# Mutating a nanobody against UDP-N-acetylmuramate--alanine ligase

The target is UDP-N-acetylmuramate--alanine ligase from the FCB group of bacteria.

Target sequence: MESLFSYGTLQYRKVQIETFGRILNGTNDILIGYKLKELKIKNQDVINTSGEENHPIIYKTENKSDFIKGILFKVYKEEIILSDKYEACNYKRINLKFQSGKSGWVYVEK

Starting nanobody, numbered sequentially along the chain: QVQLQESGGGVVGPGGSLRLACAFSGRIDIIDAMAWFRQTPGEERDFVAAILADWPGASYGDFVEGRFTITRDNAKNTVNLQMNFLKPEDTADYYCAARVDDYYESDYDYWGQGTQVTVSS

In silico complex, binder last:
Amino acid sequence: MESLFSYGTLQYRKVQIETFGRILNGTNDILIGYKLKELKIKNQDVINTSGEENHPIIYKTENKSDFIKGILFKVYKEEIILSDKYEACNYKRINLKFQSGKSGWVYVEK
Amino acid sequence: QVQLQESGGGVVGPGGSLRLACAFSGRIDIIDAMAWFRQTPGEERDFVAAILADWPGASYGDFVEGRFTITRDNAKNTVNLQMNFLKPEDTADYYCAARVDDYYESDYDYWGQGTQVTVSS
């Protein structure tokens, strides 16, 4: 199984059902060195799924004063492909270490 | 509407210790992080330490090197900075700051007036 850190709409039950066909299990965690900003989504299918035109996106600052709260979900390897389709072209996916010491996939600004 | 007040600054010799306190009041329910920063004249403000309101861990600037400890006391609405093994380069104005929980905003928007720490050789 893989770990997937979500700070945005992937936390929503509706998004999880429509994207993965199930509710995900996860634990709270913290990503240090990133800041959050607003991204206006233009893809209507993504907007319909999330119910929101504006989604969070994070970018690296390397400042230890910058924290992102999120949920580290357990997902199957195949489900990473599904989450990539939902997050679309505005994000890249990288593997990062969290404050808990766990590692996982994160969607960040390109 | 969050108010912050620092205390505990002073003069100490090298290797000494000080304990700074930050009292916060007002809309404390919206605070999601508290931090200490420091500034010396002619330099940019440096990050010292931060603690999240609802997470037990803390973050420290690299120069801290295990010498400082940030803690919070929710009963007293304070955040404290225990500073040990102080060096002359730790001389600065120390500021308490608070970040509020805003989905699309992650800046420290509330600042205290500062408390001076002087480490004289």
């Amino acid at each position: 199984m893989e770990s997937l850190f979500s700070y945005g709409t992937l936390q929503y039950r509706k998004v999880q059902i429509e994207t993965f066909g199930r509710i995900l299990n996860g634990t709270n965690d913290i990503l240090i060195g990133y800041k959050l900003k607003e991204l206006k989504i233009k893809n209507q299918d993504v907007i319909n799924t999330s119910g929101e035109e504006n989604h969070p996106i994070i970018y690296k600052t390397e400042n230890k004063s910058d924290f992102i709260k999120g949920i580290l979900f357990k997902v199957y390897k195949e489900e990473i492909i599904l989450s990539d389709k939902y997050e679309a072209c505005n994000y890249k996916r990288i593997n990062l270490k969290f404050q808990s010491g766990k590692s996982g996939w994160v969607y960040v600004e390109k | 509407q969050v108010q912050l007040q620092e205390s505990g600054g002073g003069v100490v010799g090298p290797g000494g210790s000080l304990r700074l306190a930050c009292a916060f009041s007002g809309r404390i329910d919206i605070i999601d992080a508290m931090a200490w920063f420091r500034q010396t004249p002619g330099e940019e403000r440096d990050f010292v330490a931060a603690i999240l309101a609802d997470w037990p861990g803390a973050s420290y600037g690299d120069f801290v090197e295990g010498r400082f400890t940030i803690t919070r006391d929710n009963a007293k609405n304070t955040v404290n900075l225990q500073m040990n093994f102080l060096k002359p380069e730790d001389t600065a104005d120390y500021y308490c700051a608070a970040r509020v929980d805003d989905y699309y905003e992650s800046d420290y928007d509330y600042w205290g007036q500062g408390t001076q720490v002087t480490v004289s050789s």

All structures and effects described here are computed predictions, and none has been confirmed by experiment.

## 1. Y104F

Y104, in the nanobody's CDR3 loop, rests against the target's E38, N54 and P56 and hydrogen-bonds to the backbone of N54. Y104F removes its hydroxyl.

The mutation is expected to help and is carried forward. F104 gives up the hydrogen bond but keeps the packing and adds target H55. Nearby, binder Y103 gains contact with target G8, and binder S106 with target L36. A plain ring may let this whole stretch of loop settle more closely.

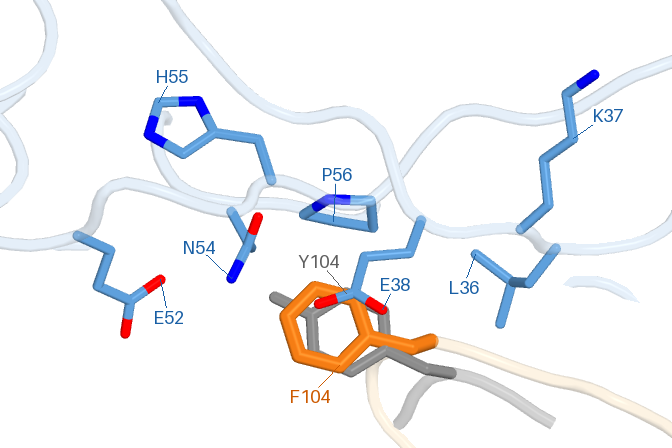
Y104F, with the old side chain in gray, the new one in orange and target residues, including E38, N54, H55 and P56, in blue. These views use one predicted model apiece and draw its polar contacts as dashes; the text goes by what most predictions agree on, which may be fewer bonds.

## 2. S106N/Y108W

Both mutations enlarge CDR3 residues. S106 touches target L36 and Y108 touches target S65, each hydrogen-bonding to its partner's backbone.

Together they are expected to help, and both stay. N106 bonds to the target backbone at Y34, L36 and F67 and lies against K35 and L36. W108 keeps the bond to S65 and shifts its packing to target F67. These gains apparently outweigh the lost links from binder D32 to target K69 and binder S59 to target K64, though neither mutation can be credited alone.

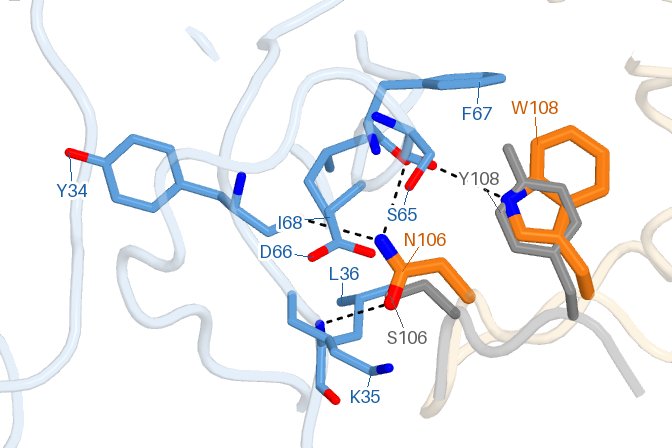
S106N/Y108W with target Y34, K35, L36, S65 and F67.

## 3. Y103N/D107L

In CDR3, Y103 lies against target G8, Y12 and P56 and hydrogen-bonds to Y12 and the T9 backbone. D107 forms a salt bridge with target K35.

Replacing both is expected to hurt badly, so the pair is dropped. The mutant cannot be placed reliably on the target, leaving no new contacts to inspect. Losing a large ring and a charge pair together may leave the loop poorly anchored.

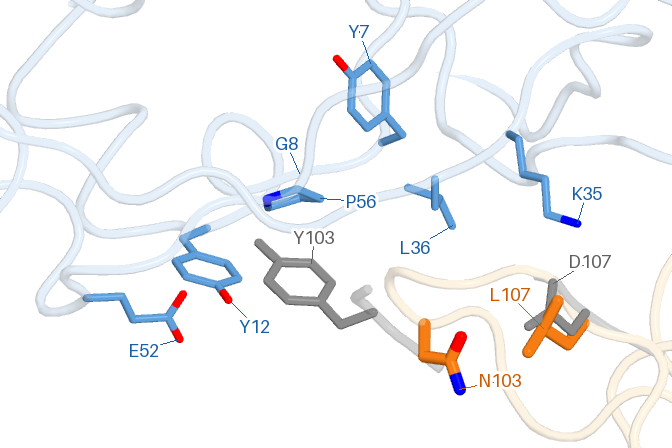
Y103N/D107L laid onto the earlier design's pose, with target G8, Y12, K35 and P56.

## 4. D102S/N106H

D102 in CDR3 only grazes target L36, whereas N106 is bonded to the target backbone at Y34, L36 and F67.

This mutant is expected to hurt and is set aside. S102 stays peripheral, and H106 touches L36 without making the backbone bonds. The likelier cause is histidine, whose ring may fit poorly where the compact amide sat, but the two mutations are not separated.

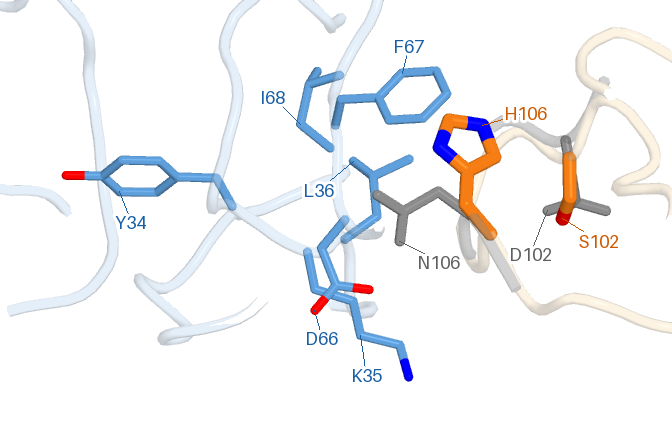
D102S/N106H with target Y34, K35, L36 and F67.

## 5. G57Y/F104Y/D107M

G57 in CDR2 sits just within reach of target Q99. In CDR3, F104 covers target E38, N54, H55 and P56, and D107 pairs with target K35.

The combination is expected to hurt, and none of it is kept. Y57 finds new packing against target I30, I32 and Q99, and Y104 recovers its bond to N54. However, M107 cannot form the salt bridge, and binder N106 loses hold of target Y34 and K35. Extra CDR2 contact seems unable to offset a loosened CDR3.

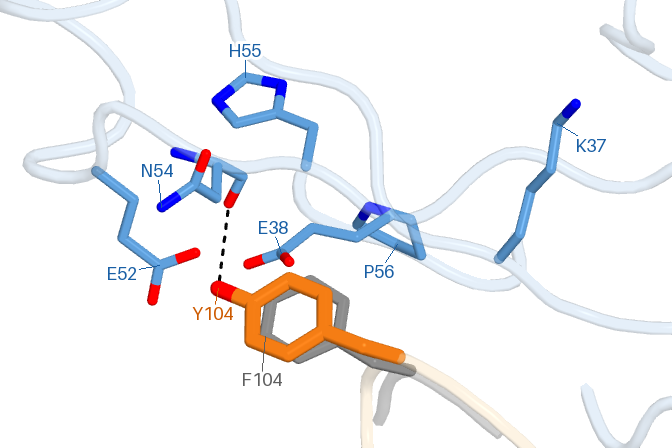
F104Y with target E38, N54, H55 and P56.

## 6. S59D/R99Y

S59 in CDR2 brushes target I32, K64 and Q99. The binder's R99, in CDR3, lies against target F67 and hydrogen-bonds to its backbone.

The pair is expected to hurt severely and is discarded. No dependable bound arrangement emerges. Tyrosine may be unable to copy arginine's flexible reach, or aspartate may put a charge where it is poorly accommodated.

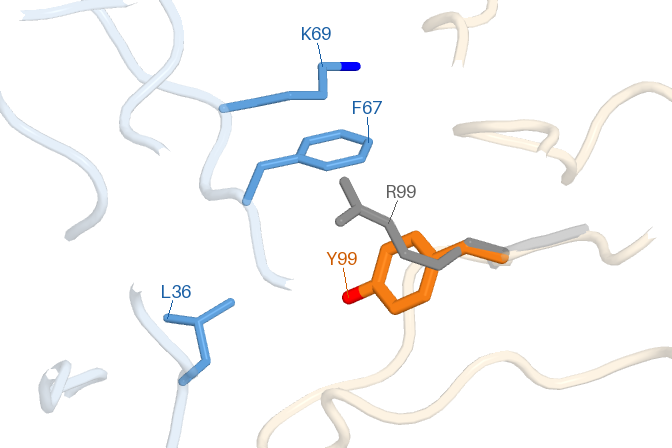
R99Y laid onto the earlier design's pose, with target L36, F67 and K69.

## 7. E105T

E105 in CDR3 makes only glancing contact with target L36. Threonine shortens the side chain and removes its negative charge.

This is expected to help, and T105 joins the best design so far. It scarcely touches L36 either, while binder S59 replaces binder A33 against target F67. The contacts do not explain the gain, although a beta-branched residue might steady the loop.

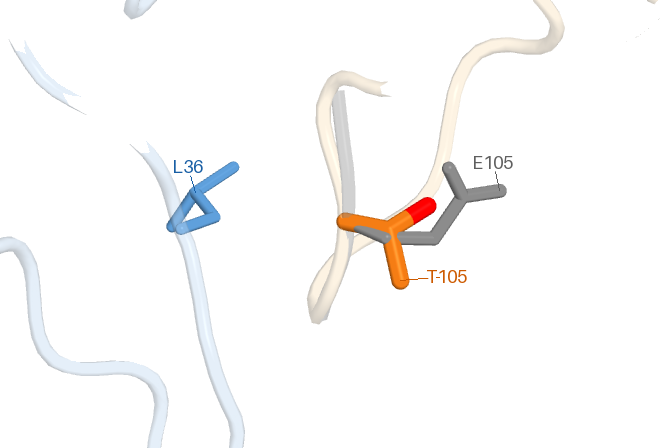
E105T with target L36.

## 8. S59D/R99Y with T105

The mutations of mutant 6 now go into the design carrying T105. Here both S59 and R99 of the binder touch target F67, and R99 still bonds to its backbone.

Again they are expected to hurt greatly and are left behind, with no trustworthy placement on the target. The repeat suggests that the problem is independent of binder position 105, without showing which mutation causes it.

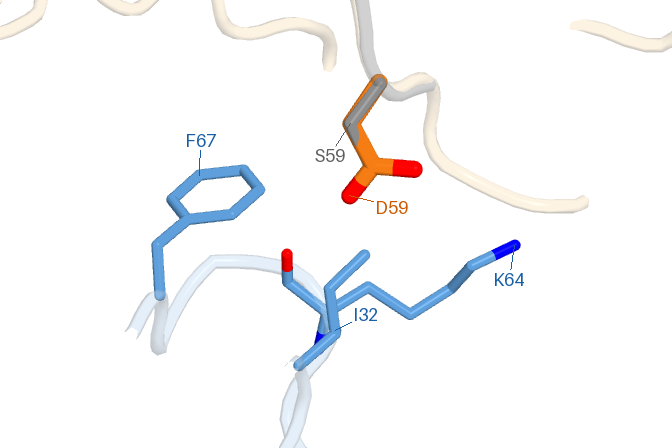
S59D laid onto the earlier design's pose, with target I32, K64 and F67.

## 9. W55I/P56D

W55 in CDR2 spreads across target N28, D29 and I30. Its neighbor P56 has no lasting contact with the target.

Little change is expected, so the best design so far stands. I55 only skims N28, and D56 finds no partner. Since so much packing disappears at no clear cost, the tryptophan probably contributes less than its size suggests.

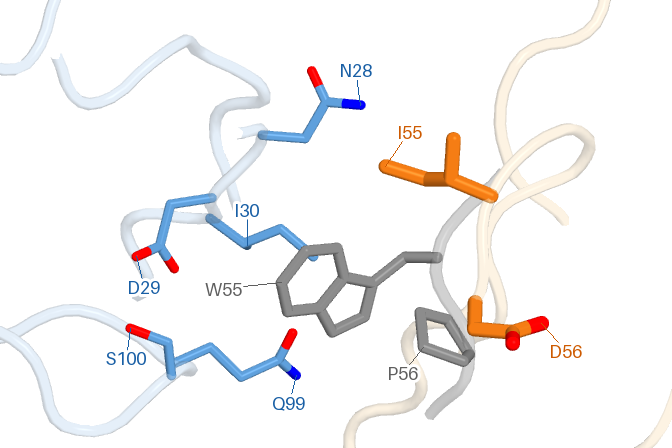
W55I/P56D with target N28, D29 and I30.

## 10. N106K

This mutation puts a long, positively charged side chain in place of the CDR3 amide that bonds to the backbone of target Y34, L36 and F67.

On its own it is expected to hurt a great deal, and N106 stays. K106 loses those bonds and hardly reaches target K35, while binder W55, S59 and Y103 also shed contacts. Lysine may be too long for the site, and its charge could be repelled by K35.

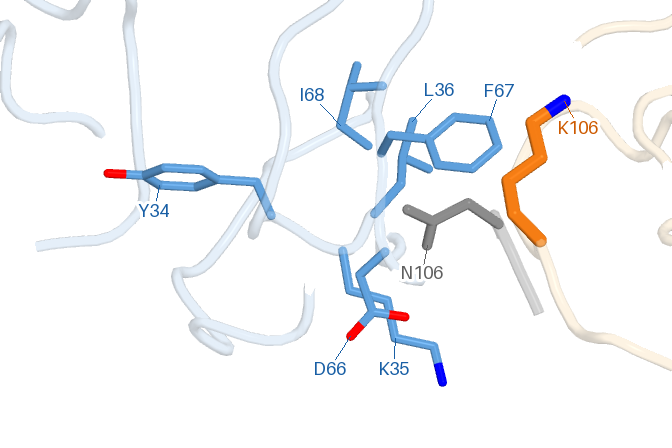
N106K with target Y34, K35, L36 and F67.

## 11. A58Q

A58 in CDR2 lies at the edge of the interface, in faint contact with target Q99.

Glutamine is expected to make little difference and is not adopted. It gains a backbone hydrogen bond with Q99, while packing elsewhere reshuffles, with binder W55 trading target D29 for K69. An added hydrogen bond need not improve predicted binding, perhaps because it only replaces one made with water.

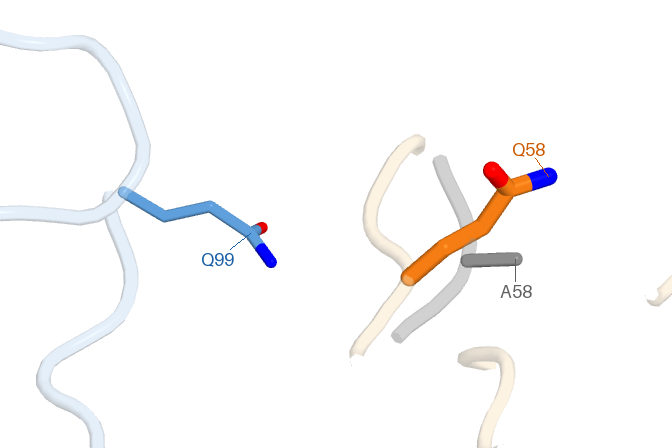
A58Q with target Q99.

## 12. S59A

S59 in CDR2 leans on target F67. Alanine takes away its hydroxyl.

The effect is expected to be neutral, and serine remains. A59 has no persistent target contact, so that packing looks dispensable. The S59D/R99Y results therefore probably stem from the added aspartate or the replaced arginine, more than from losing serine.

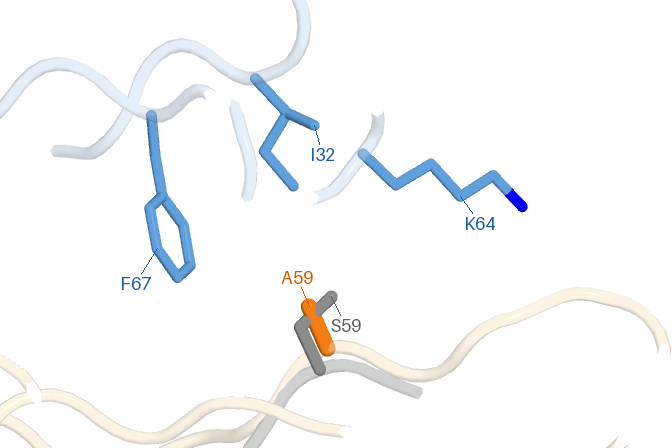
S59A with target I32, K64 and F67.

## 13. R99E/D107L

These CDR3 mutations reverse the charge of R99, which holds target F67, and remove the charge of D107, the partner of target K35.

They are expected to hurt heavily and are rejected. The prediction settles on no reliable complex. Glutamate's side chain cannot donate a hydrogen bond as arginine's can, which may matter here. Yet D107L also appears in mutant 3, so either mutation could be responsible.

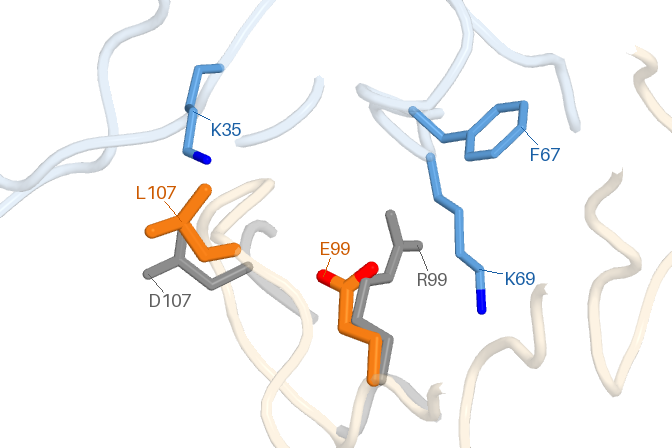
R99E/D107L laid onto the earlier design's pose, with target K35, F67 and K69.

## 14. D32L/L52V/D102T

This mutant alters every CDR. D32 in CDR1 forms a salt bridge with target K69, L52 in CDR2 contacts target I30, F67 and K69, and D102 in CDR3 grazes target L36.

The trio is expected to hurt and goes no further. L32 moves against F67, V52 keeps I30 and F67, and T102 has no stable contact. Neither L32 nor V52 engages K69, a plausible source of the loss, although binder A50 and S59 also come away from F67.

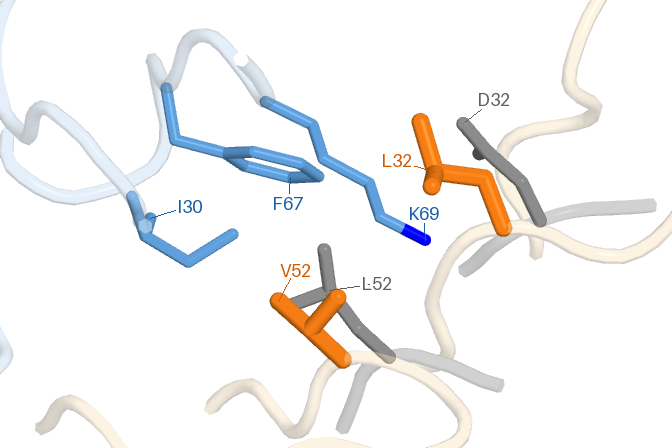
D32L/L52V with target I30, F67 and K69.

## 15. F104L/N106P

In CDR3, F104 sits on target E38, N54, H55 and P56, while N106 bonds to the target backbone at Y34, L36 and F67.

This mutant is expected to hurt sharply, so both residues stay as they were. L104 reaches only E38 and P56, and P106 retains only its packing against L36. Leucine lacks the broad face of a ring, and proline cannot donate hydrogen bonds and restricts the backbone. Both could weaken the loop's fit.

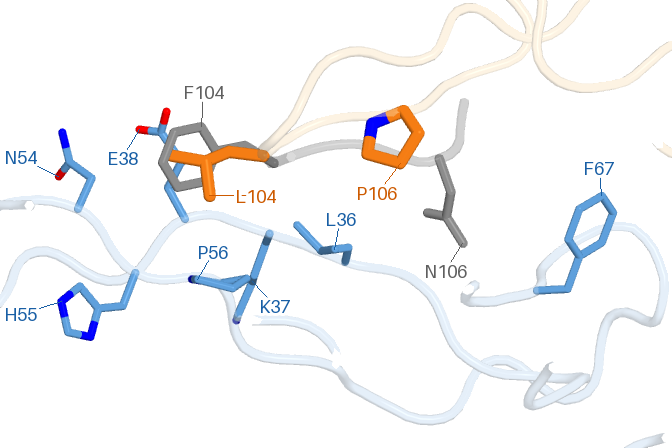
F104L/N106P with target L36, E38, N54, H55, P56 and F67.

## 16. A53L/A58T/Y103R

In CDR2, A53 has no regular target contact and A58 brushes target Q99. In CDR3, Y103 touches target G8 and P56 and hydrogen-bonds to Y12 and the T9 backbone.

The set is expected to help, and all three are carried forward. R103 keeps a bond to Y12 and adds a salt bridge with target E52. T58 makes a backbone hydrogen bond with Q99, while L53 remains unengaged. The new charge pair is a tempting explanation, since a similar Q99 bond brings no gain in mutant 11, but Y103R is not tested alone.

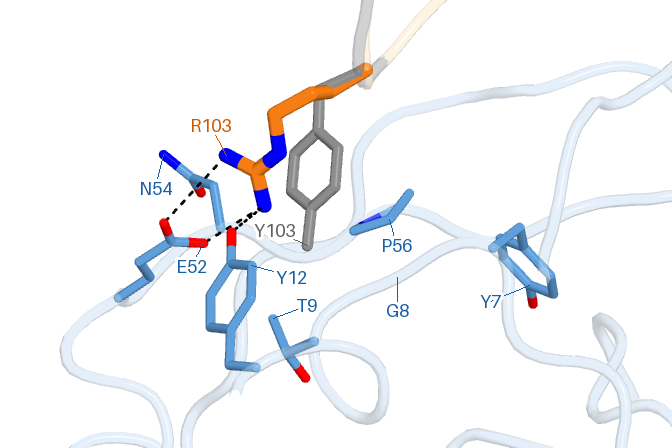
Y103R with target G8, T9, Y12, E52 and P56.

## 17. L52P/W55I

Both mutations shrink CDR2 side chains. L52 contacts target I30, F67 and K69, and W55 now spans target N28, D29, I30, K69 and G70.

The pair is expected to help and enters the best design so far. P52 touches only F67, and I55 touches N28 and K69. Binder S59 gains target I32, while binder T58 loses its bond to target Q99. The reduced contact does not account for the benefit. Proline may favor a suitable loop shape, especially as W55I brings no gain alongside P56D in mutant 9.

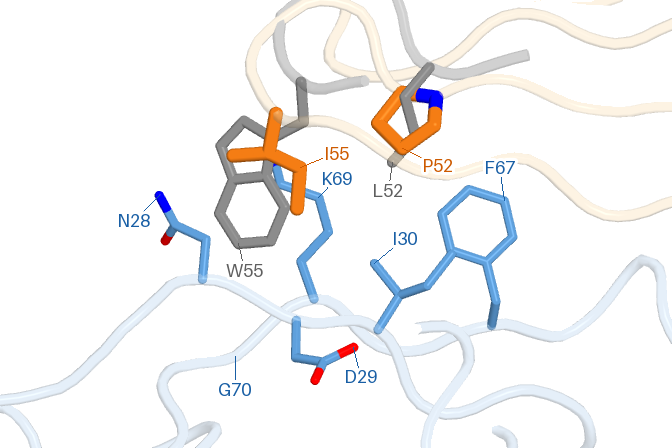
L52P/W55I with target N28, D29, I30, F67 and K69.

## 18. D109K

D109, near the end of CDR3, has no consistent contact with the target. Lysine reverses its charge.

No appreciable effect is expected, and the mutation is not kept. K109 also stays clear of the target, so the position is probably too remote for its charge to matter.

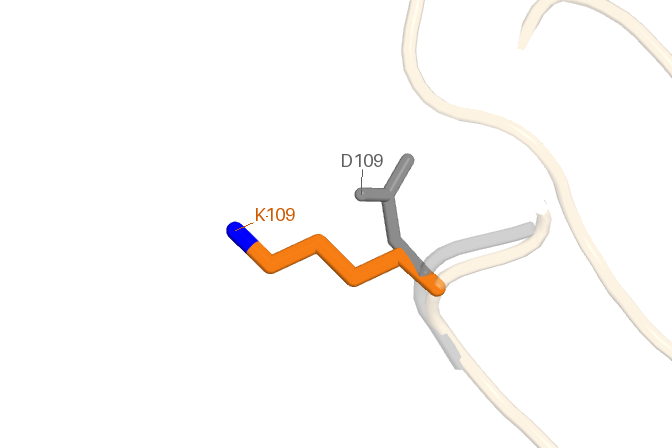
D109K, with no target residue close enough to be drawn.

## 19. N106I/D107Q

In CDR3, N106 still bonds to the backbone of target Y34, L36 and F67, and D107 still pairs with target K35.

The mutant is expected to perform about as well as the best design so far, which is retained. I106 rests against L36 without the hydrogen bonds, Q107 loses the salt bridge, and binder I55 gains target I30. Those polar contacts thus appear replaceable in this setting. Hydrophobic packing by isoleucine may compensate, though the contacts do not settle why it is tolerated.

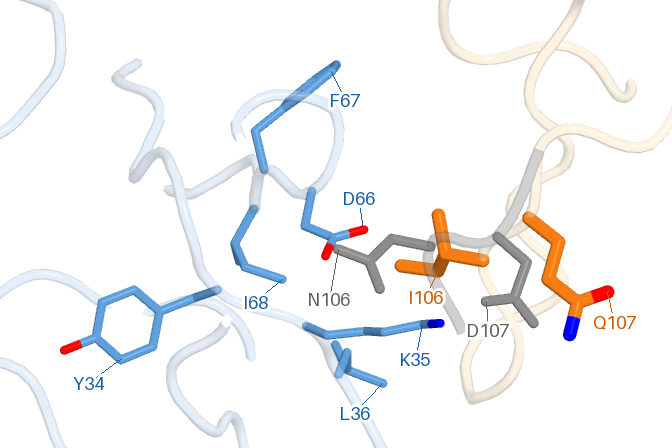
N106I/D107Q with target Y34, K35, L36 and F67.

## What this target wants from a binder

The best design overall is mutant 17, which carries L52P/A53L/W55I/A58T/Y103R/F104/E105T/S106N/Y108W, with F104 coming from Y104F. Together these mutations are expected to help greatly relative to the starting nanobody, and the interface is predicted with confidence.

Final sequence: QVQLQESGGGVVGPGGSLRLACAFSGRIDIIDAMAWFRQTPGEERDFVAAIPLDIPGTSYGDFVEGRFTITRDNAKNTVNLQMNFLKPEDTADYYCAARVDDRFTNDWDYWGQGTQVTVSS

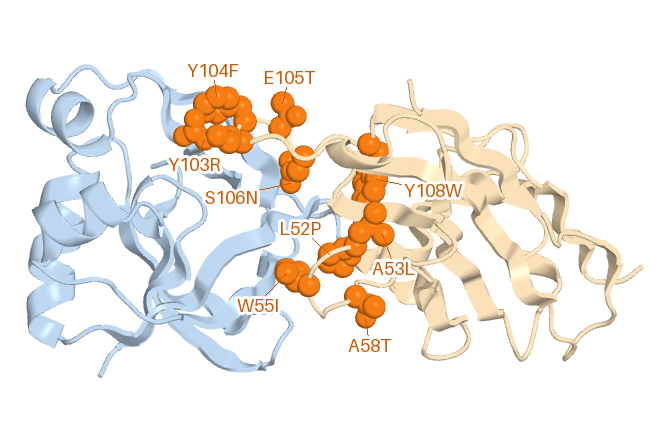
The final complex, with the target in pale blue, the binder in pale orange and side chains that differ from the start as orange spheres.

The predictions favor an interface led by CDR3. At binder position 104 they prefer phenylalanine, lying over target E38, N54, H55 and P56. Arginine suits 103, where it reaches target Y12 and E52, and threonine is preferred to glutamate at 105. Asparagine at 106 bonds to the target backbone, and aspartate at 107 meets target K35, although isoleucine and glutamine are tolerated there as a pair.

Target F67 is the other hub, surrounded by binder A33, A50, P52, R99 and W108. The favored arrangement combines compact side chains from CDR1 and CDR2 with arginine and tryptophan from CDR3. Around it, binder D32 and D54 pair with target K69, binder D62 pairs with target K64, and the framework's F37 and F47 cover target S65.

The clearest thing to avoid is lysine at binder position 106. The predictions also disfavor mutants that replace R99 or D32, or that introduce D59, N103, L104, H106, P106, L107 or M107, though all of that evidence comes from combined mutations. Binder positions 55, 58 and 109 look more forgiving, and added bulk or contact in CDR2 does not by itself promise stronger predicted binding.